The binder in this story covers a patch of helix, loop and strand edge on a dinitrogenase iron-molybdenum cofactor biosynthesis domain-containing protein from Phycisphaerales. The patch mixes hydrophobic side chains, acidic groups and exposed backbone, and a 63-residue minibinder meets it mainly with its strands.

Target sequence: MLLRIAIPTVDGQFSPHFGKCDGLYICEFNPQTRVVVNPRIVTRPAHTKLHDLGHMLLELSVDMVLGGGMNPNTVANLESVGIDCCLGMSGKTPLDVLHNYDHNPDQERSNICPGVQNPNYQCKYDC

Starting binder: NSRRLLRAERVGLVRIVLSRMREGGRVFYRLVVVDIRTMDPPTTDMPARAEAEAAFDRVLAAQ

Structure prediction before any mutation:
Amino acid sequence: MLLRIAIPTVDGQFSPHFGKCDGLYICEFNPQTRVVVNPRIVTRPAHTKLHDLGHMLLELSVDMVLGGGMNPNTVANLESVGIDCCLGMSGKTPLDVLHNYDHNPDQERSNICPGVQNPNYQCKYDC
Amino acid sequence: NSRRLLRAERVGLVRIVLSRMREGGRVFYRLVVVDIRTMDPPTTDMPARAEAEAAFDRVLAAQ
């Protein structure tokens, strides 16, 4: 089974904050063979709001996002349309992040957005 | 609580997703049928994997 993976980037490097990305690293990943197919960066269009970024993921037919932090409402919206959100990831490059995921895909990881631990928290930037 | 993607298929503008869900010690299987033009896709939760796999296959065959 090939999974289409999205990883948020800034200047081609992993962005721990999903909402601050300027692009998405996209690939197809086979978790059985560990083969990465068609790696590419899709540029985030100008004036794309956080909500519109979710629509972009749908149009790209993304199966899973590997991210650091993401606004909890965005997580809920993506998961409601069958996009899995694996958060709490770290790494320098998107490929590093993917390899860290693949090393232990069942590891329990936590969203690093401060709003997850404090329901009264208003995210001051697009997590 | 956890979610594990088990199967995903793409046919035209439709994406069919089967996931294993774990909530409060309860394990169940969620089938989501996504048309990229629809933001509220139909979902179905089932207690048994075999039933969920069969439902996935039926939806896929209907495409």
């Amino acid at each position: 089974m090939l999974l289409r993976i999205a990883i948020p980037t800034v200047d081609g490097q992993f962005s721990p904050h999903f909402g601050k990305c300027d692009g998405l690293y996209i690939c197809e990943f086979n978790p059985q063979t560990r083969v990465v197919v068609n790696p590419r960066i899709v540029t985030r269009p100008a004036h794309t709001k956080l909500h519109d970024l979710g629509h972009m993921l749908l149009e790209l037919s993304v199966d899973m996002v590997l991210g650091g932090g993401m606004n909890p409402n965005t997580v809920a919206n993506l998961e409601s349309v069958g996009i899995d959100c694996c958060l709490g990831m770290s790494g320098k490059t998107p490929l590093d992040v993917l390899h860290n995921y693949d090393h232990n895909p069942d590891q329990e990881r936590s969203n690093i957005c401060p709003g997850v631990q404090n329901p009264n928290y208003q995210c001051k930037y697009d997590c | 609580n956890s979610r594990r993607l088990l199967r995903a298929e793409r046919v035209g503008l439709v994406r069919i997703v089967l996931s294993r869900m774990r909530e409060g010690g309860r394990v169940f299987y969620r089938l989501v049928v996504v048309d990229i033009r629809t933001m509220d896709p139909p979902t179905t939760d089932m207690p048994a994997r075999a039933e969920a796999e069969a439902a996935f296959d039926r939806v896929l065959a209907a495409q």

Every structure and outcome here is a computed prediction, and none has been checked by experiment. Each mutant is built from, and compared with, the best design so far, which we call the incumbent.

What does Leu5→Phe do to the binder? It is expected to hurt. Leu5, in the first strand, rests against the target's Met1 and Asp63. With phenylalanine the model finds no reliable placement for the binder, so we can only suspect that a rigid, greasy ring is a poor match for this partly acidic spot.

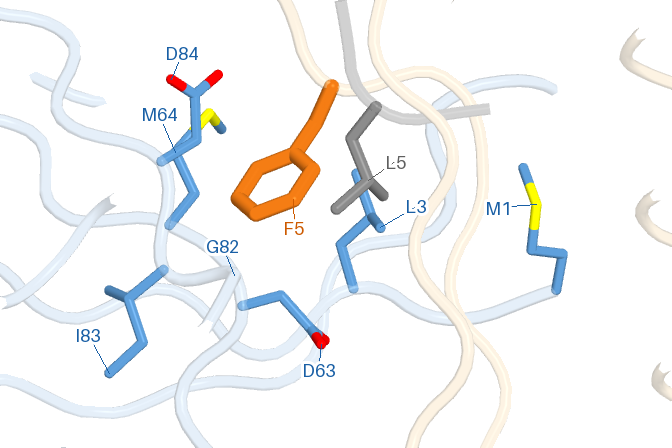
Leu5→Phe near the target's Met1, Asp63 and Asp84, with the old side chain gray, the new one orange and target residues blue. Each close-up shows one of several predicted models, with close polar atoms joined by dashes; the text counts only contacts that most of the models share.

How about Arg10→Glu, further along that strand? This mutant is less likely to bind, by the model. Arg10 sits close to the like charge of the target's Arg4, but it also forms a salt bridge with target Asp63 and a hydrogen bond to the Ser61 backbone. The mutant's position is uncertain; plausibly, facing Asp63 with another acid costs more than relieving the repulsion gains.

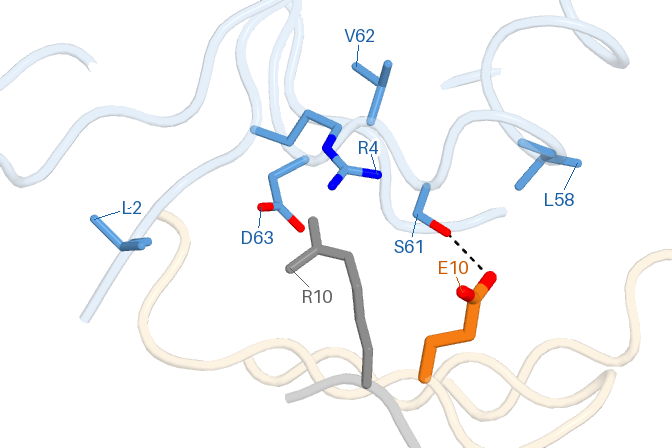
Arg10→Glu beside the target's Arg4, Ser61 and Asp63.

And Leu5→Lys? The model makes this mutant far more likely to bind, and it becomes the incumbent. Lysine keeps leucine's contact with the target's Met1 and Asp63 and reaches Leu3. It adds hydrogen bonds to the backbone of Asp63 and Gly82, plus a salt bridge with Asp84. A hydrocarbon stem with a positive tip seems to satisfy both sides of this site's chemistry. Elsewhere, some contacts go, including binder Arg4's salt bridge with target Asp106, while binder Arg3 gains one with Asp84.

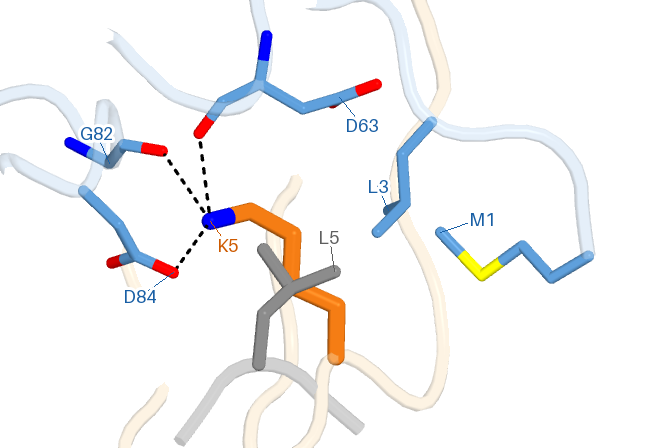
Leu5→Lys among the target's Met1, Leu3, Asp63, Gly82 and Asp84.

What happens with Arg3→Gln? It is expected to hurt badly. Arg3, in the binder's first strand, pairs with the target's acidic Glu79 and Asp84. Neutral glutamine manages only a hydrogen bond to Asp84, and binder Lys5 loses its bond to the Asp63 backbone. The missing charge is the likely cause.

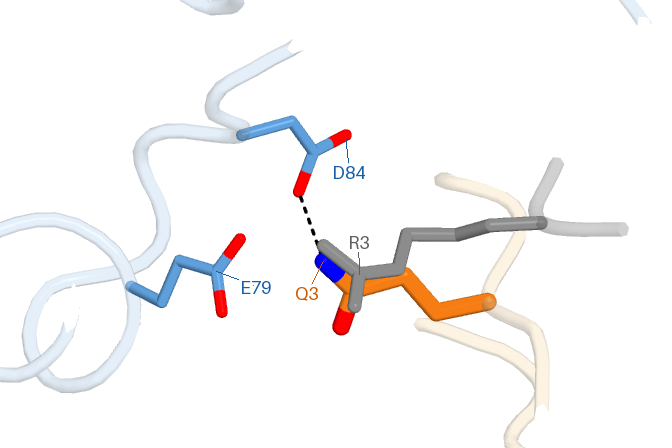
Arg3→Gln with the target's Glu79 and Asp84.

What if Lys5→Leu is combined with Arg30→Glu? The pair is much less likely to bind, by the model, and has no dependable docking position. Leucine cannot make Lys5's polar contacts, and Arg30, in the third strand, had been hydrogen bonding to the target's Glu79 backbone. We already know leucine trails lysine here, but the share due to Glu30 is unknown.

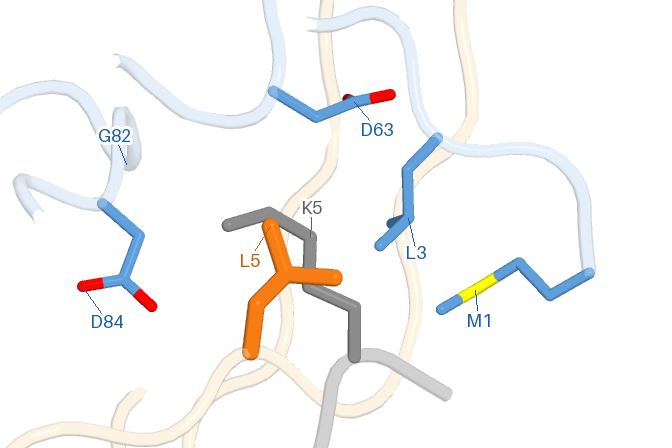
Lys5→Leu near the target's Met1, Asp63, Gly82 and Asp84.

Where does Arg37→Glu take us? This change is expected to help, and it joins Lys5 in the incumbent. Arg37, in a binder loop, used its backbone to hydrogen bond with the target's His55, whereas glutamate only grazes that residue. The local contacts do not explain the gain, although binder Arg15 now leans on target Ser61, and binder Pro41 on target Ser80.

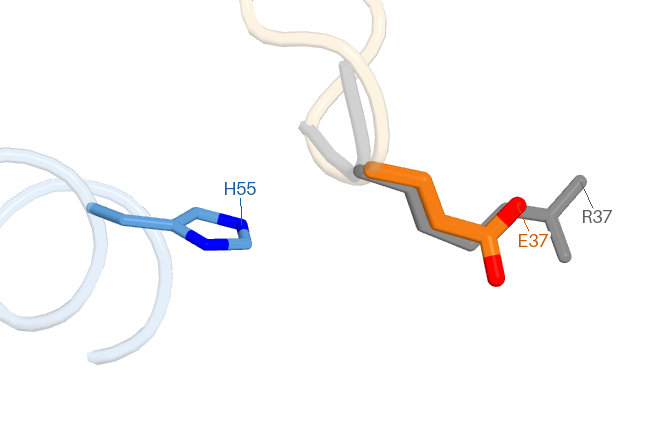
Arg37→Glu next to the target's His55.

How does Arg3→Gln fare in this new background? The model again finds it less likely to bind, though the drop is smaller. Salt bridges with the target's Glu79 and Asp84 give way to a hydrogen bond with Asp84. Binder Arg4 regains its pairing with target Asp106, which may soften the loss.

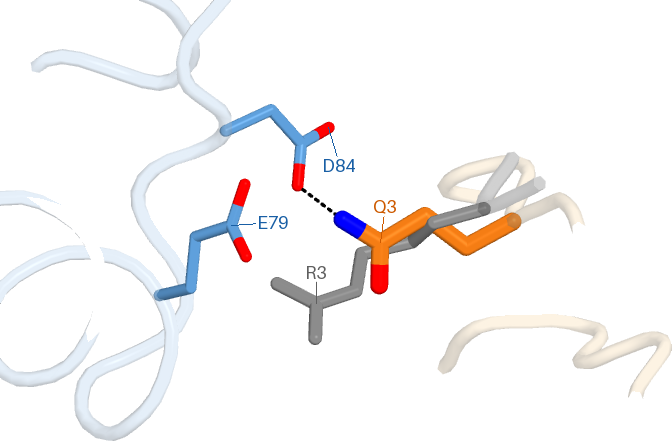
Arg3→Gln facing the target's Glu79 and Asp84.

What comes of Ile36→Trp together with Pro41→Leu? A large fall in the predicted chance of binding. The binder's loop residue Ile36 lies against target Leu58 and Glu59, while Pro41, in the fourth strand, covers target Ser80 and Val81. Larger side chains may crowd these contacts, but the model cannot place the mutant with confidence, and either change could be responsible.

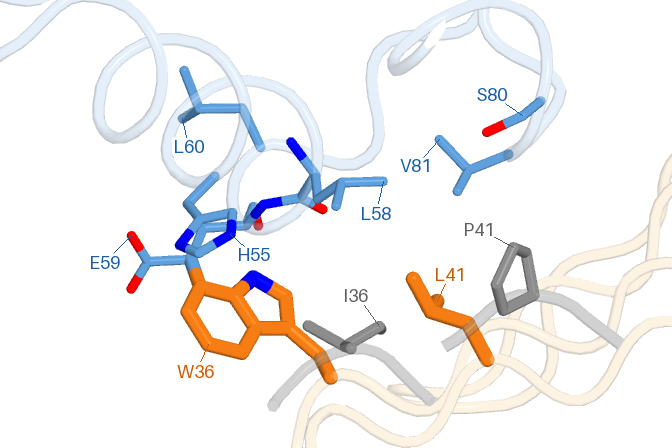
Ile36→Trp and Pro41→Leu, with the target's His55, Leu58, Glu59, Ser80 and Val81.

Next, what about Arg7→Leu with Pro41→Lys? Together they are expected to hurt a great deal. Arg7, in the first strand, only brushes the target's Met1, and lysine replaces proline's compact ring over target Ser80 and Val81 with a long, charged chain. No convincing complex emerges, and this mutant alone cannot separate the two effects.

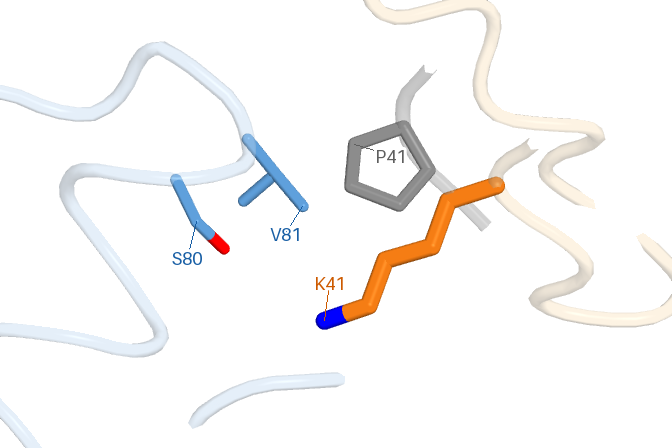
Pro41→Lys by the target's Ser80 and Val81.

What is the effect of Lys5→His plus Arg15→Lys? By the model, the mutant is far less likely to bind. His5 keeps the hydrogen bonds to the target's Asp63 and Gly82 backbone but loses the salt bridges that Lys5 now makes with Asp63 and Asp84. In the second strand, Lys15 preserves arginine's salt bridge with Asp63 and trades contact with target Ser61 for a bond to the Val62 backbone. Histidine's mostly neutral ring is a reasonable suspect, though neither change is tested alone.

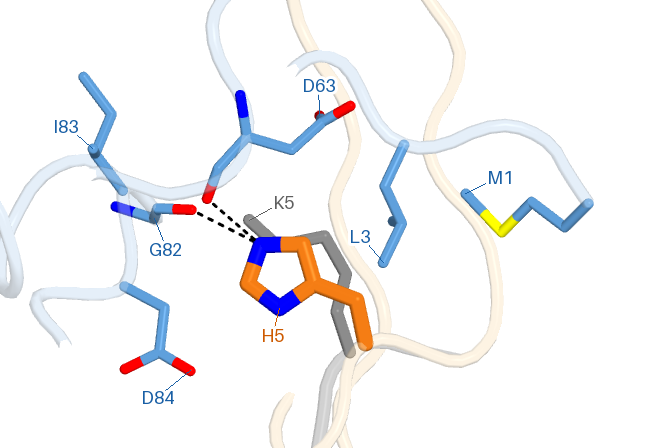
Lys5→His among the target's Met1, Asp63, Gly82 and Asp84.

How does the binder take Asp35→Glu? The change is expected to hurt. Neither acid, at this third-strand position, makes lasting contact with the target. Binder Met39 picks up target Gly54 while Pro41 slips off target Ser80, so the effect may be indirect, and the contacts offer no clear reason.

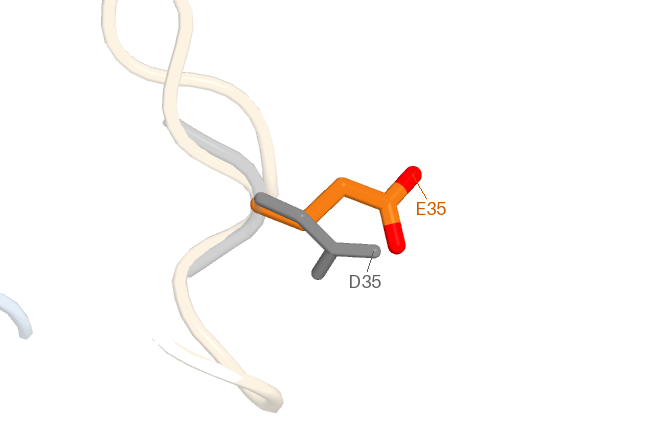
Asp35→Glu, with no target residue close enough to be drawn.

What about pairing Arg7→Val with Val17→Ser? This mutant is much less likely to bind, by the model, which cannot settle on a placement. Val17, in the second strand, sits against the target's Gly82, and a smaller, polar serine may cover it less well. Arg7 and its faint contact with target Met1 disappear too, so the blame stays undivided.

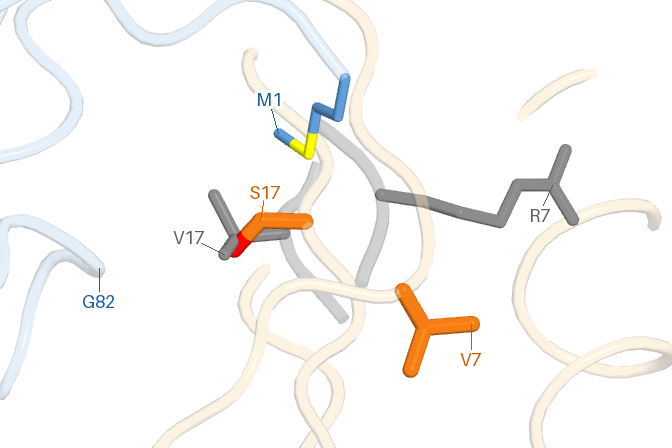
Val17→Ser and Arg7→Val laid onto the incumbent's pose, with the target's Met1 and Gly82.

What does Arg7→Leu do on its own? It is expected to hurt severely, so Lys41 was not needed for the earlier drop. The binder again lacks a trustworthy position, which a glancing contact with target Met1 cannot explain. Arg7 may support the binder's fold or add positive charge near an acidic surface.

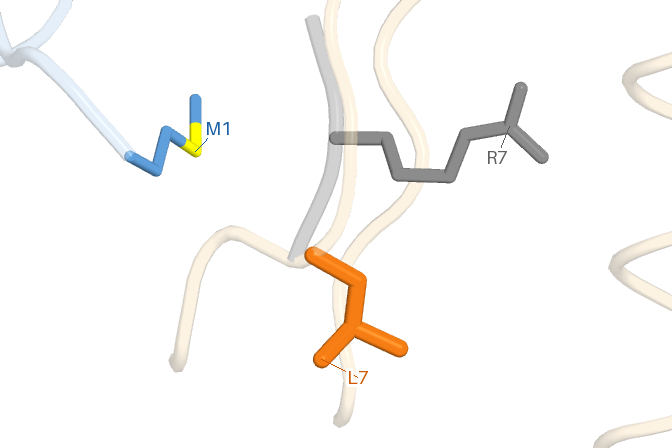
Arg7→Leu laid onto the incumbent's pose, near the target's Met1.

And if Glu37→Arg comes with Pro42→Val? The mutant is more likely to bind, by the model, and takes over as incumbent. Residue 37 skims the target's His55 either way, and residue 42, in the fourth strand, has no persistent target contact. Binder Met39 gains target Gly54, while Arg10 loses a hydrogen bond to target Ser61. Only Val42 separates this design from the earlier Leu5→Lys incumbent, which it surpasses, so valine appears helpful. Perhaps it steadies the strand, since valine favors that shape and has the backbone NH that proline lacks.

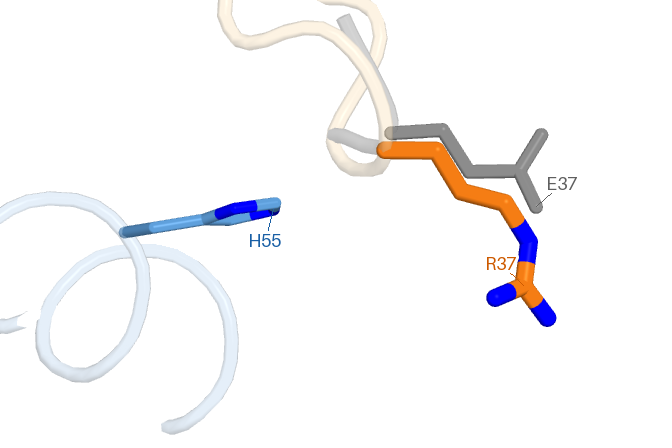
Glu37→Arg alongside the target's His55.

How does Arg37→Leu compare? It is expected to make no real difference, and the incumbent stays. Leucine, like arginine, hardly meets the target's His55, suggesting that this loop side chain has little direct role.

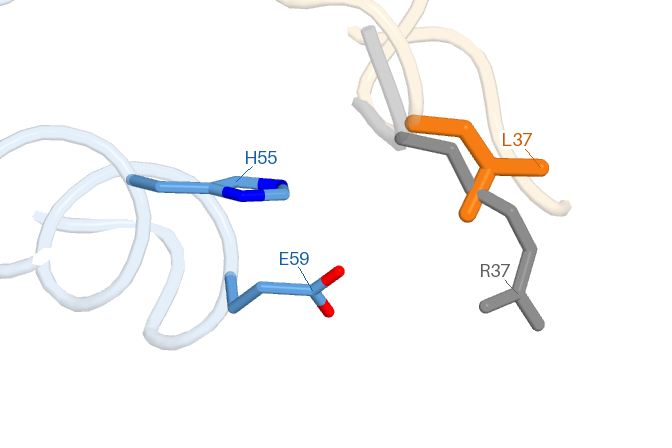
Arg37→Leu near the target's His55 and Glu59.

What follows from Lys5→Asn with Ala8→Met? The model rates binding as far less likely. Asparagine hydrogen bonds to the target's Asp84 and Gly82 backbone but gives up lysine's salt bridges and its packing against Met1 and Asp63. Met8, in the same strand, lies against Asp63, which alanine scarcely reached. Losing lysine's length and charge could account for the result, though Met8 may contribute.

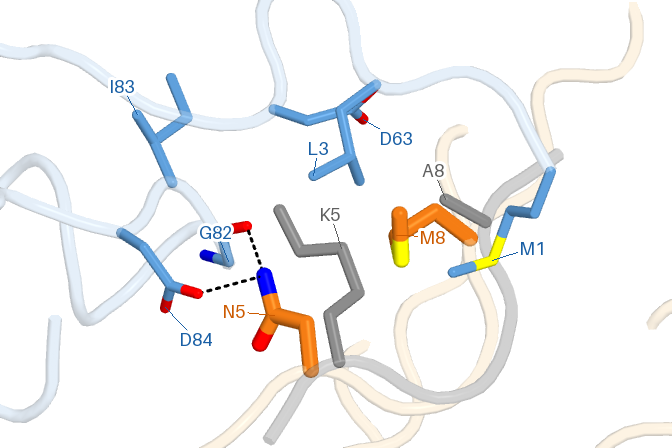
Lys5→Asn and Ala8→Met, with the target's Met1, Asp63, Gly82 and Asp84.

What does Arg15→Asn bring? It is expected to hurt considerably. Binder Arg15 rests on the target's Ser61 and forms a salt bridge with Asp63. The mutant has no well-defined position on the target, but short, neutral asparagine presumably lacks the reach and charge for that job.

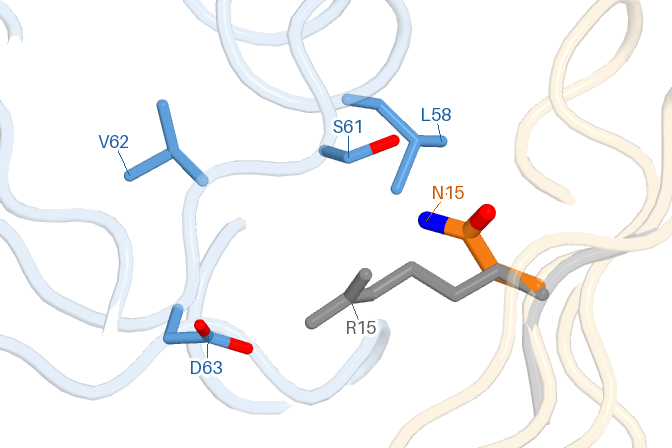
Arg15→Asn near the target's Ser61, Val62 and Asp63.

How does Lys5→Tyr turn out? It leaves the binder far less likely to bind, by the model. Tyrosine makes broad contact with the target's Met1, Leu3, Asp63 and Asp84, and hydrogen bonds to the backbone of Asp63, Gly82 and Asp84. Yet Lys5's salt bridges vanish, as does binder Arg3's with Asp84. Extra packing and hydrogen bonds apparently cannot replace charge here.

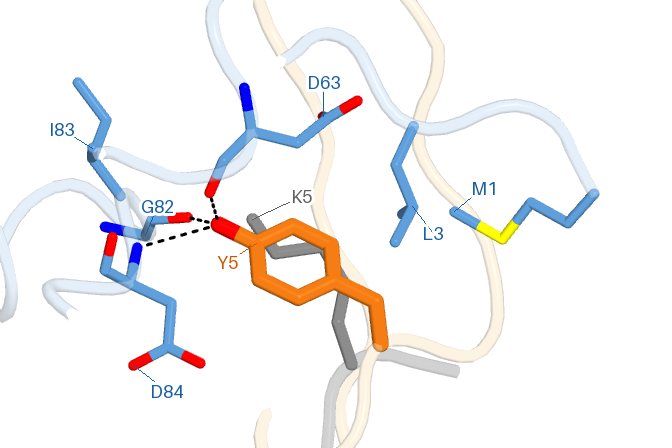
Lys5→Tyr among the target's Met1, Leu3, Asp63, Gly82 and Asp84.

The best design overall carries Leu5→Lys and Pro42→Val, with position 37 back at arginine. The model is confident in its interface and finds it far more likely to bind than the starting design.

Final binder: NSRRKLRAERVGLVRIVLSRMREGGRVFYRLVVVDIRTMDPVTTDMPARAEAEAAFDRVLAAQ

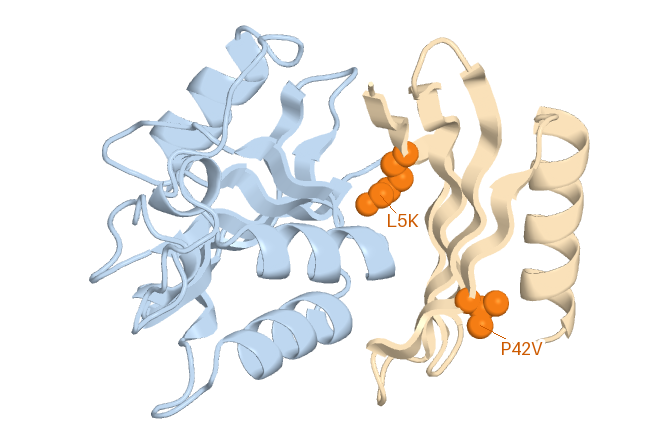
The final complex, with the target pale blue, the binder pale orange and side chains that differ from the start as orange spheres.

So what does this target want? The predictions favor long, positive side chains facing its acids: binder Lys5 between Asp63 and Asp84, Arg3 against Glu79 and Asp84, and Arg15 against Asp63. They also favor keeping Arg7 and Asp35, for reasons the contacts leave open, and arginine over glutamate at position 10.

Beside these charges, the modelled interface uses moderately sized hydrophobic residues. The binder's Val17, Val32, Val34, Ile36, Met39 and Pro41 cover the target's Leu58, Val81, Gly82 and their neighbors, though none is changed in isolation. Valine is preferred to proline at binder position 42, and position 37 looks tolerant. Above all, the predictions argue against neutral replacements at binder positions 3, 5, 7 and 15, even one that touches more of the target.